An aspartate just ahead of a greasy methionine-leucine-methionine run marked the binding site on the target, an archaeal DUF192 domain-containing protein. The binder was a three-helix miniprotein of 69 residues. All structures and outcomes were computed, not measured.

Target sequence: MIEIQTEDKTVTAEVADNILKRALGLSFRTKGKMLFKFRRDTSAAIDMMLMRDSLYLYFMNSEKEVIHAENAEPWYKLPRRLLHRPDENYRYLLESFEELDIEEGEELEF

Starting binder, the first baseline: MKKYEEFLEEKFEEFFKKFGIKYISKSLIFDAVEQKFEKLDDDYDEDDVEKVADLFFRAYKKAVKKVKQ

Predicted starting complex, target first:
């Protein structure tokens, strides 16, 4: 677990810091938050293949500034949108079942 | 890893029973796992990614068979 400081509050998330958490993300779950850290800027797409509910996705650059935020539907509900990718490369991703009131342009601390 | 495969099989089975079977290709699973493992640090290599993806695919196949029965 790690604490993430937003402009208004502190949120707590798991860190995808092992191979199993990395592979699963929040798949099969109905609650929680997970932070993904990448070694370099990436264009990796996020899949909603095994999600049971929608996720709020917060993509951040290397400065931890949110460059894109979206609410993604599970693949089973929206078969045409398996993959979700921002237009810009990113360094960090925060996934959450809850909307966190984080705005694009906001810089997070963690 | 065998306990993890049984866990995944159970989760796939529950998921497909609730939401319907989705037919997922081996290559799609491997691509999805690989993207999640973008070179993070020196702790993971291509063999680790492949082992995890193969585990997911095996569990998926077993779950599909169970749900079809």
């Amino acid at each position: 677990m790690i604490e993430i400081q937003t402009e208004d509050k502190t949120v707590t998330a798991e860190v995808a810091d092992n191979i199993l958490k990395r592979a699963l993300g929040l798949s099969f779950r109905t609650k929680g938050k997970m932070l993904f850290k990448f070694r370099r800027d990436t264009s990796a797409a996020i899949d909603m293949m095994l999600m049971r509910d929608s996720l709020y996705l917060y993509f951040m650059n290397s400065e931890k500034e949110v460059i894109h935020a979206e609410n993604a539907e599970p693949w089973y509900k929206l078969p045409r949108r398996l993959l979700h990718r921002p237009d810009e490369n990113y360094r960090y991703l925060l996934e959450s079942f809850e909307e966190l009131d984080i705005e694009e342009g906001e810089e997070l601390e963690f | 890893m065998k306990k993890y495969e049984e866990f995944l099989e159970e989760k796939f089975e529950e998921f497909f029973k609730k939401f319907g079977i989705k037919y997922i290709s081996k290559s799609l699973i491997f691509d999805a796992v690989e993207q999640k493992f973008e070179k993070l640090d020196d702790d993971y290599d291509e063999d680790d990614v492949e082992k995890v993806a193969d585990l997911f695919f095996r569990a998926y196949k077993k779950a599909v068979k169970k749900v079809k029965q």

## Trial 1: K36R+L40F

K36R+L40F, in helix 2, was predicted to boost binding and became the baseline. Arginine kept the lysine's salt bridge to target Asp47 and hydrogen bond to the Ala23 backbone, while its branched, donor-rich tip added a bond to Ser27. Phenylalanine stayed against target Arg22 and exchanged Phe38 for Phe36. Neither change could be credited alone.

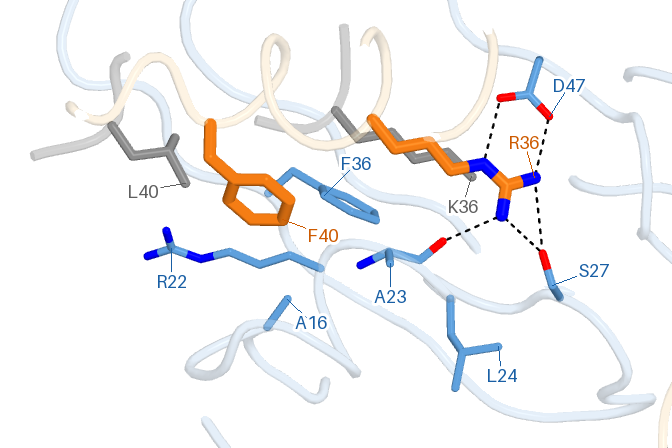
K36R+L40F, with old side chains gray, new ones orange, and target residues including Arg22, Ser27, Phe36 and Asp47 blue. Here and below, any dashes link polar atoms that lie close in one sampled model; some don't hold up in repeat predictions, and the text doesn't count them.

## Trial 2: F56V

The calculation strongly disfavored F56V, in helix 3. The phenylalanine had rested on target Ala23 and Leu24, a nonpolar patch perhaps beyond valine's reach. No reliable complex emerged to confirm this.

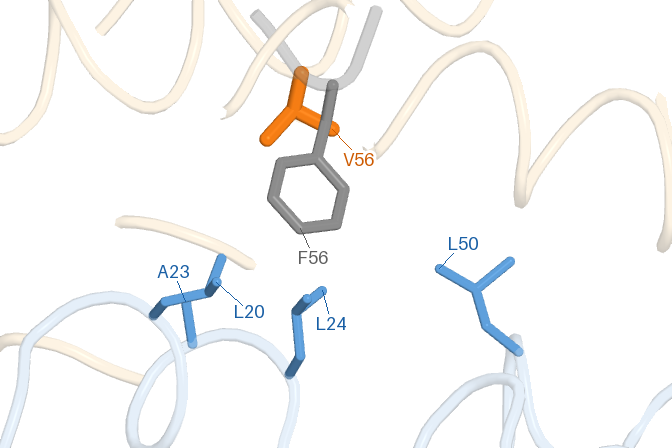
F56V beside target Leu20, Ala23, Leu24 and Leu50.

## Trial 3: F15Y

F15Y, in helix 1, was expected to leave affinity about unchanged and was not kept. Both rings touched target Phe28, Leu50 and Arg52. Tyrosine gave up target Tyr76 for Met51, hydrogen-bonding to its backbone, while binder Leu28 left target Met49. Gains and losses may have cancelled.

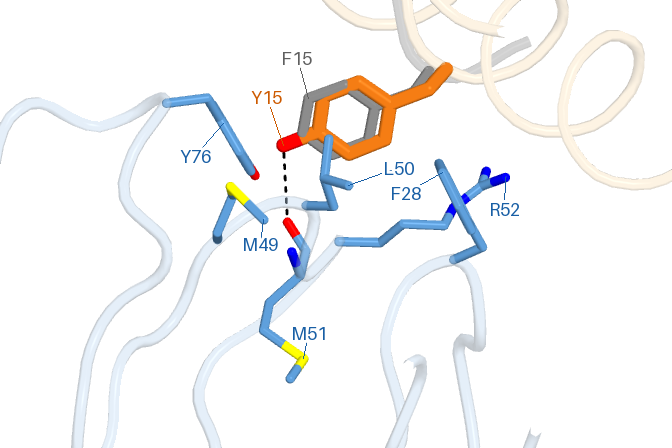
F15Y among target Phe28, Leu50, Met51, Arg52 and Tyr76.

## Trial 4: A32V

A32V, in helix 2, was expected to enhance affinity and was carried forward. Alanine had touched only target Met49, whereas valine also reached Asp47, probably filling spare room with its extra methyl groups. Nearby, binder Arg36 gained hydrogen bonds to the target backbone at Leu24 and Met49.

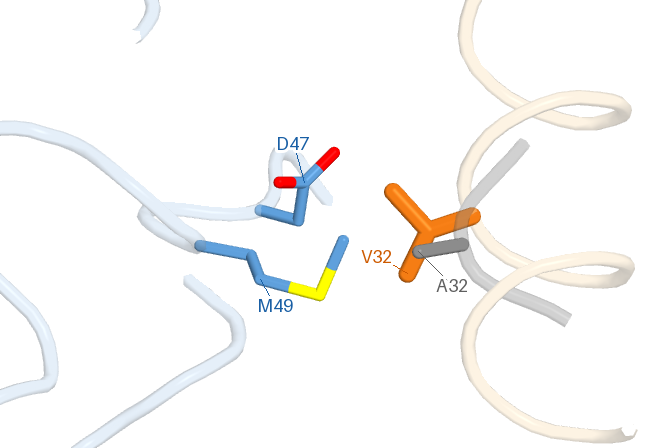
A32V with target Asp47 and Met49.

## Trial 5: F56I

Binding was predicted to diminish with F56I. Where phenylalanine had covered target Ala23 and Leu24, isoleucine only grazed Leu24. Being nonpolar was apparently insufficient without the ring's reach and breadth.

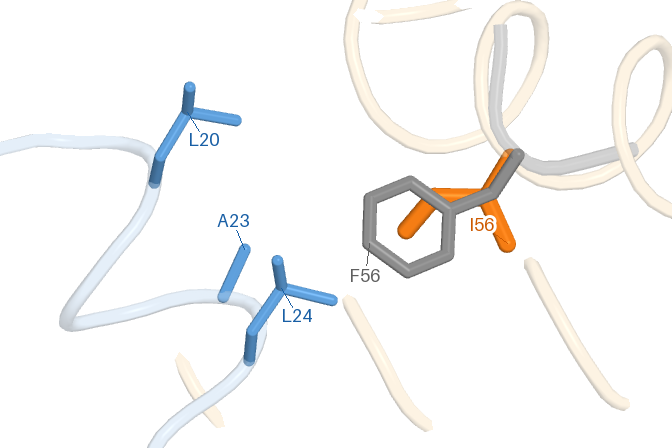
F56I near target Leu20, Ala23 and Leu24.

## Trial 6: Q35M

The calculation was indifferent to Q35M, in helix 2, and the baseline stood. Glutamine had brushed target Ala44 and Ala45, while methionine settled against Ala45 and Leu83. The loss of a backbone hydrogen bond between binder Phe40 and target Lys37 may have offset that packing.

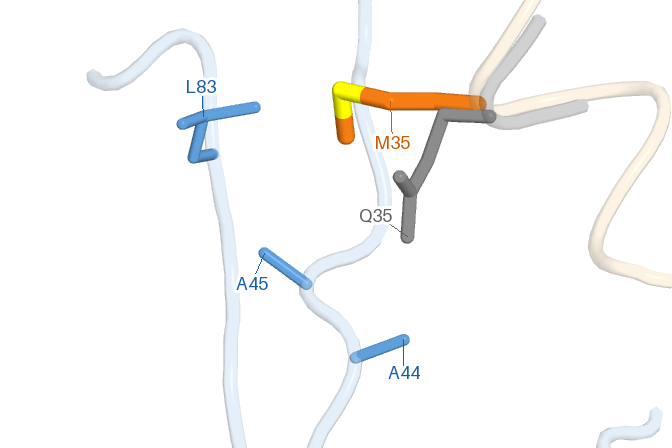
Q35M alongside target Ala44, Ala45 and Leu83.

## Trial 7: K39V

K39V, late in helix 2, was expected to reduce affinity. Lysine had lain against target Phe36, Phe38 and Ile46 and formed a salt bridge with Glu95. Valine touched only target Phe38 and Ala44, and binder residues 39 to 41 all lost their backbone hydrogen bonds to target Lys37. A long side chain with a charged tip seemed to help hold this segment against the target's strand.

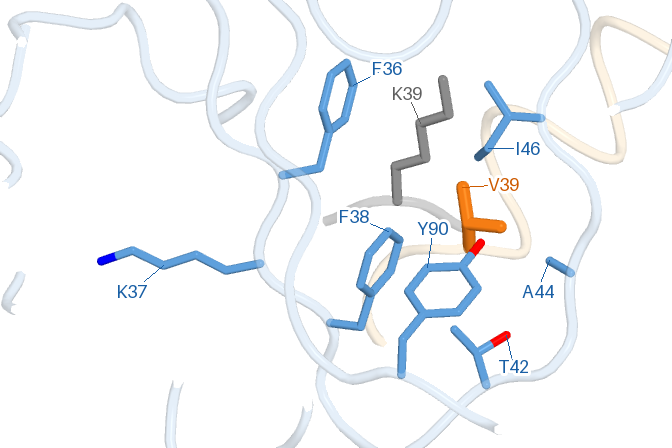
K39V with target Phe36, Lys37, Phe38, Ala44 and Ile46.

## Trial 8: I24L+R36N

I24L+R36N was predicted to diminish binding sharply. In the baseline, the binder's loop residue Ile24 touched target Met49, and Arg36 bonded to target Ser27, Asp47 and three backbone sites. Short, neutral asparagine could hardly span that network, but the variant could not be placed reliably, and either change may have contributed.

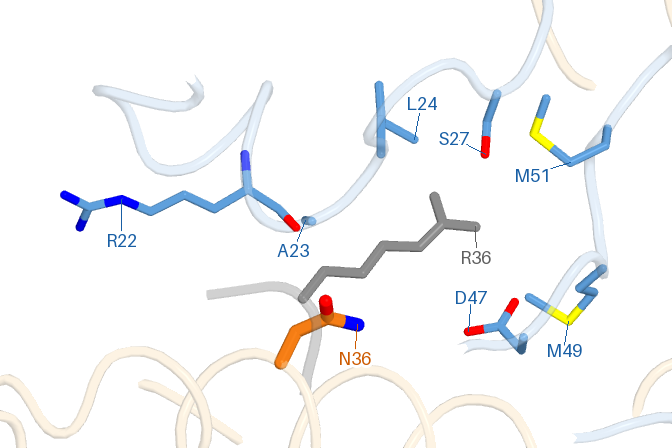
The R36N change amid target Ala23, Leu24, Ser27, Asp47 and Met49.

## Trial 9: R36I

R36I was heavily disfavored by the calculation. Isoleucine leaned on target Ile19, Arg22 and Ala23 but could make neither arginine's hydrogen bonds nor its salt bridge. Binder Val32 also parted from target Asp47 and Met49. Nonpolar packing appeared to be a poor substitute in a spot lined with hydrogen-bond acceptors.

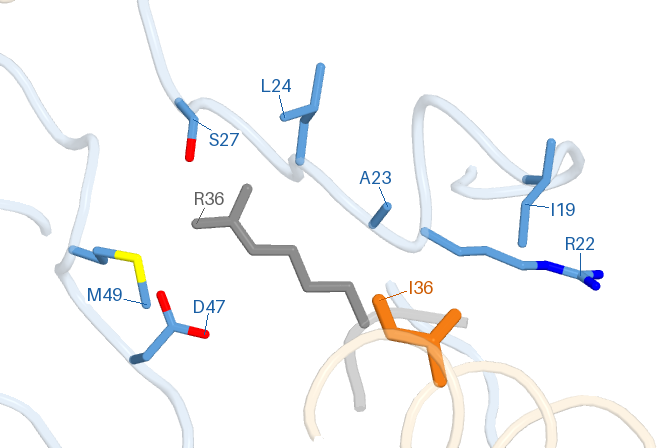
R36I among target Ile19, Arg22, Ala23, Ser27 and Asp47.

## Trial 10: L8A+F40L

L8A+F40L was expected to reduce affinity greatly. Binder Leu8, in helix 1, had touched target Leu20, and binder Phe40 had met target Ala16, Arg22 and Phe36. Shrinking both probably weakened two separate patches, although no dependable model resulted and their shares remained unknown.

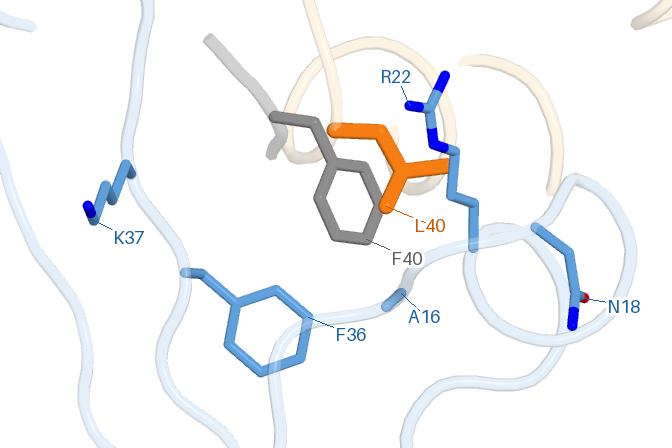
The F40L change, overlaid on the baseline pose, near target Ala16, Arg22, Phe36 and Lys37.

## Trial 11: K39L+V52A

The calculation disfavored K39L+V52A. Leucine met target Phe38, Thr42 and Ala44 but, like valine before it, forfeited lysine's bonds to Glu95 and the Lys37 backbone. In helix 3, alanine lost the contact that binder Val52 had made with target Ile19. Either loss could have explained the result.

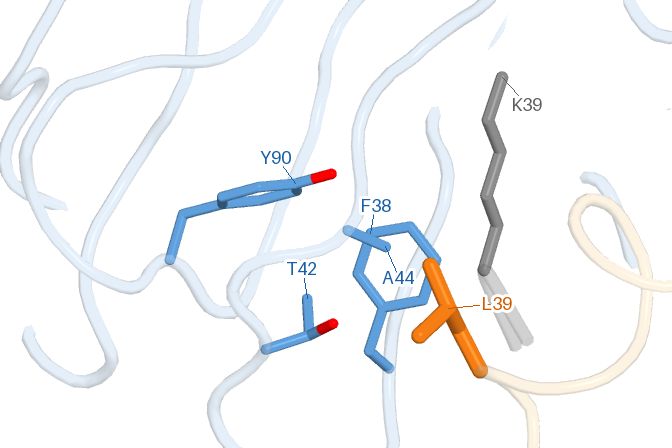
The K39L change, with the old binder overlaid on the new pose, beside target Phe38, Thr42, Ala44 and Tyr90.

## Trial 12: V52M

V52M was favored by the calculation and joined the baseline. Methionine retained valine's contact with target Ile19 and extended to Ala23, suggesting that a longer, flexible chain fitted this helix face better. Elsewhere, binder Asp41 gained a salt bridge to target Arg40, while binder Lys39 lost its backbone bond to target Lys37, so that bond was apparently dispensable.

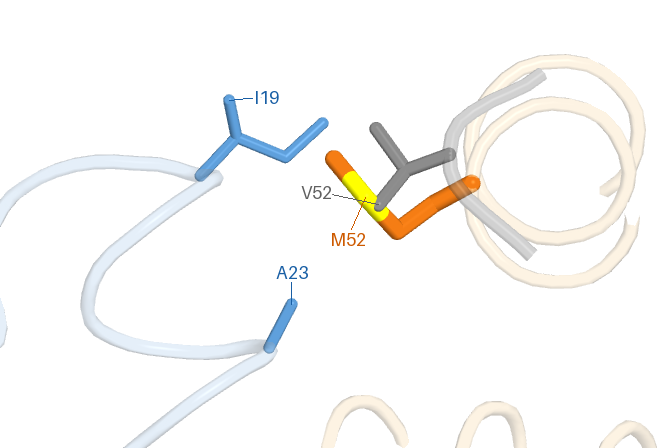
V52M with target Ile19 and Ala23.

## Trial 13: F15V

F15V was predicted to diminish binding markedly. Valine kept target Leu50 and Arg52 and picked up Tyr76, but lost Phe28. The binder shifted, and its Arg36 lost hydrogen bonds to target Ser27 and Met49. An aromatic ring here probably helped seat the whole binder.

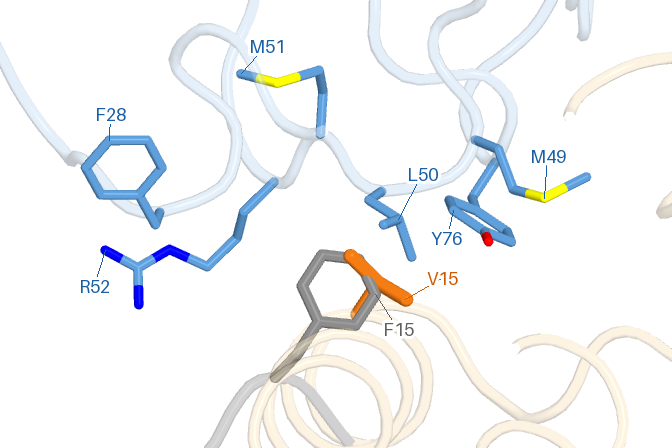
F15V amid target Phe28, Leu50, Arg52 and Tyr76.

## Trial 14: F56V

On the newer baseline, F56V was expected to reduce affinity, though less severely than before. This time a complex could be modelled, and valine made no lasting target contact where phenylalanine had covered Ala23 and Leu24. That supported the inference that valine was too short.

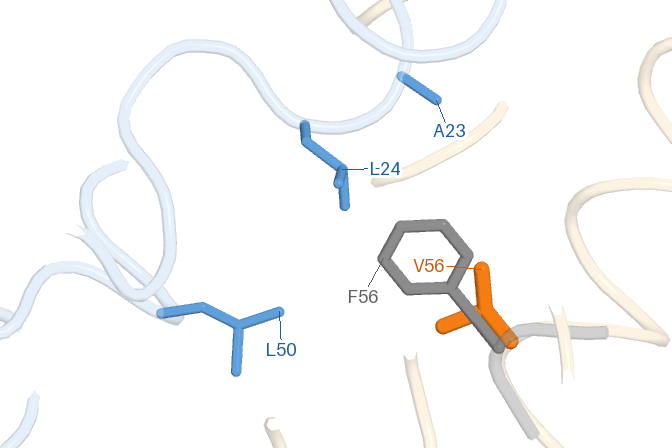
F56V near target Ala23, Leu24 and Leu50.

## Trial 15: K22H

Predicted binding hardly moved with K22H, in the loop after helix 1, and lysine stayed. Histidine removed a positive charge near target Arg80 and touched Tyr76. However, binder Asp43 lost salt bridges to target Arg22 and Arg39, possibly cancelling the relief.

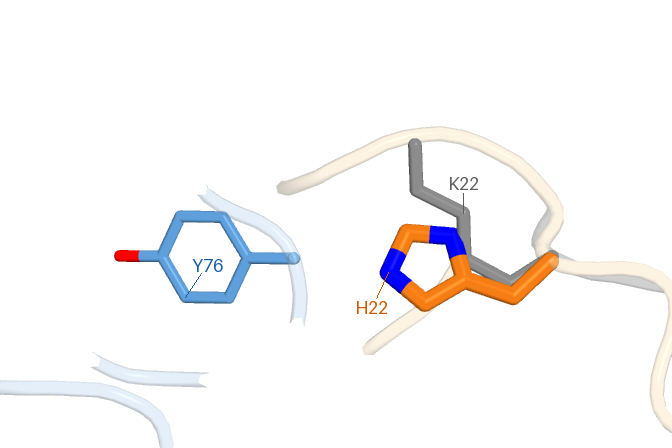
K22H beside target Tyr76.

## Trial 16: F15Y

Repeated with binder Val32 and Met52 in place, F15Y was predicted to boost binding and was adopted. Tyrosine preserved the ring's contacts with target Phe28, Leu50 and Arg52 and again added packing and a backbone hydrogen bond at Met51. Unlike in trial 3, no contact was sacrificed, which may explain why the hydroxyl now paid off.

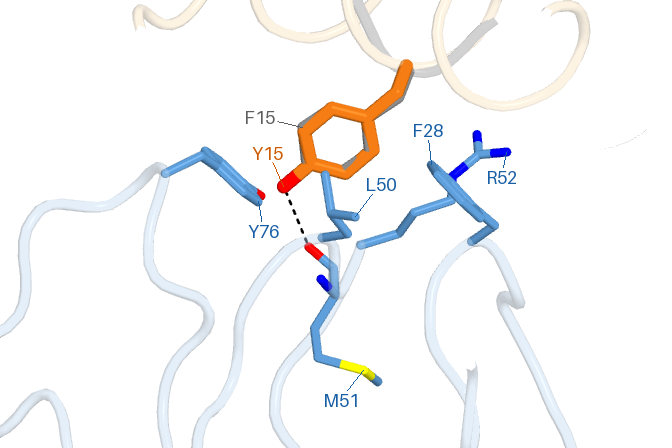
F15Y with target Phe28, Leu50, Met51 and Arg52.

## Trial 17: F19S

F19S, in helix 1, was expected to reduce affinity steeply. Phenylalanine had lain against target Arg52 and Tyr76, but small, polar serine kept only Tyr76. Binder Tyr15 also lost its hold on target Met51, suggesting that the two rings, one helical turn apart, worked together.

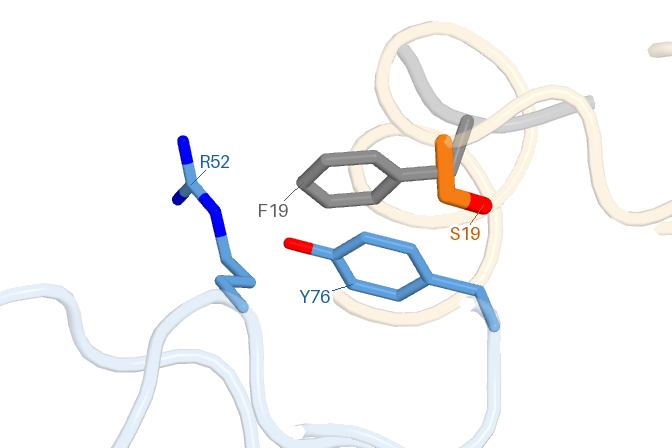
F19S alongside target Arg52 and Tyr76.

## Trial 18: K11Y

The calculation strongly disfavored K11Y, in helix 1. Lysine had rested against target Phe28, where a stiff, bulky ring may not have fitted. With no trustworthy placement of the variant, contacts could not settle the cause.

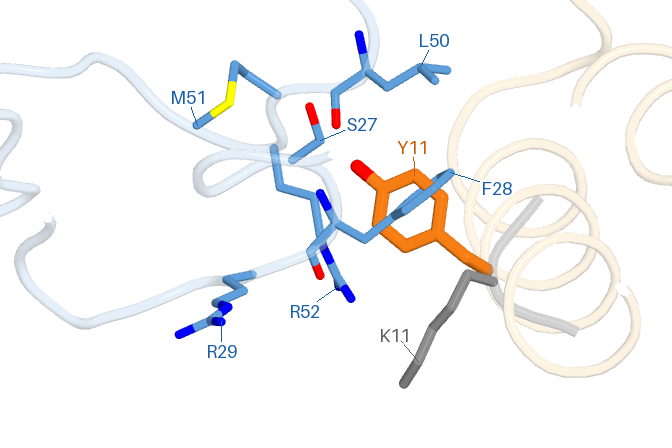
K11Y, overlaid on the baseline pose, near target Ser27, Phe28 and Arg29.

## The resulting design

The best design came from trial 16 and carried F15Y+A32V+K36R+L40F+V52M. Its modelled interface was confident, and it was predicted to bind far better than the start.

Final sequence: MKKYEEFLEEKFEEYFKKFGIKYISKSLIFDVVEQRFEKFDDDYDEDDVEKMADLFFRAYKKAVKKVKQ

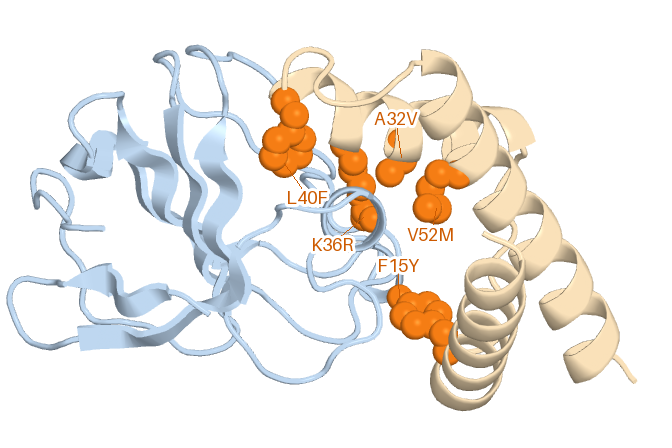
The final complex, with the target pale blue, the binder pale orange and side chains that differ from the start as orange spheres.

## What the target favored

The predictions favored a polar anchor flanked by nonpolar packing. The anchor was binder Arg36, which paired with target Asp47 and hydrogen-bonded to Ser27 and the nearby backbone, with binder Val32 covering target Met49 alongside.

On helix 1, they favored aromatic rings at binder positions 15 and 19, facing target Phe28, Leu50, Arg52 and Tyr76. Tyrosine at 15 was preferred when its bond to target Met51 cost no other contact. On helix 3, large nonpolar side chains, binder Met52 and Phe56, suited target Ile19, Ala23 and Leu24. Along the target's strand, lysine was preferred at binder position 39, next to Phe40, whose contribution was never isolated.

The predictions argued against losing the long, positive side chain at binder position 36, shrinking the rings at 15, 19 or 56, placing a branched nonpolar residue at 39, or putting tyrosine at 11.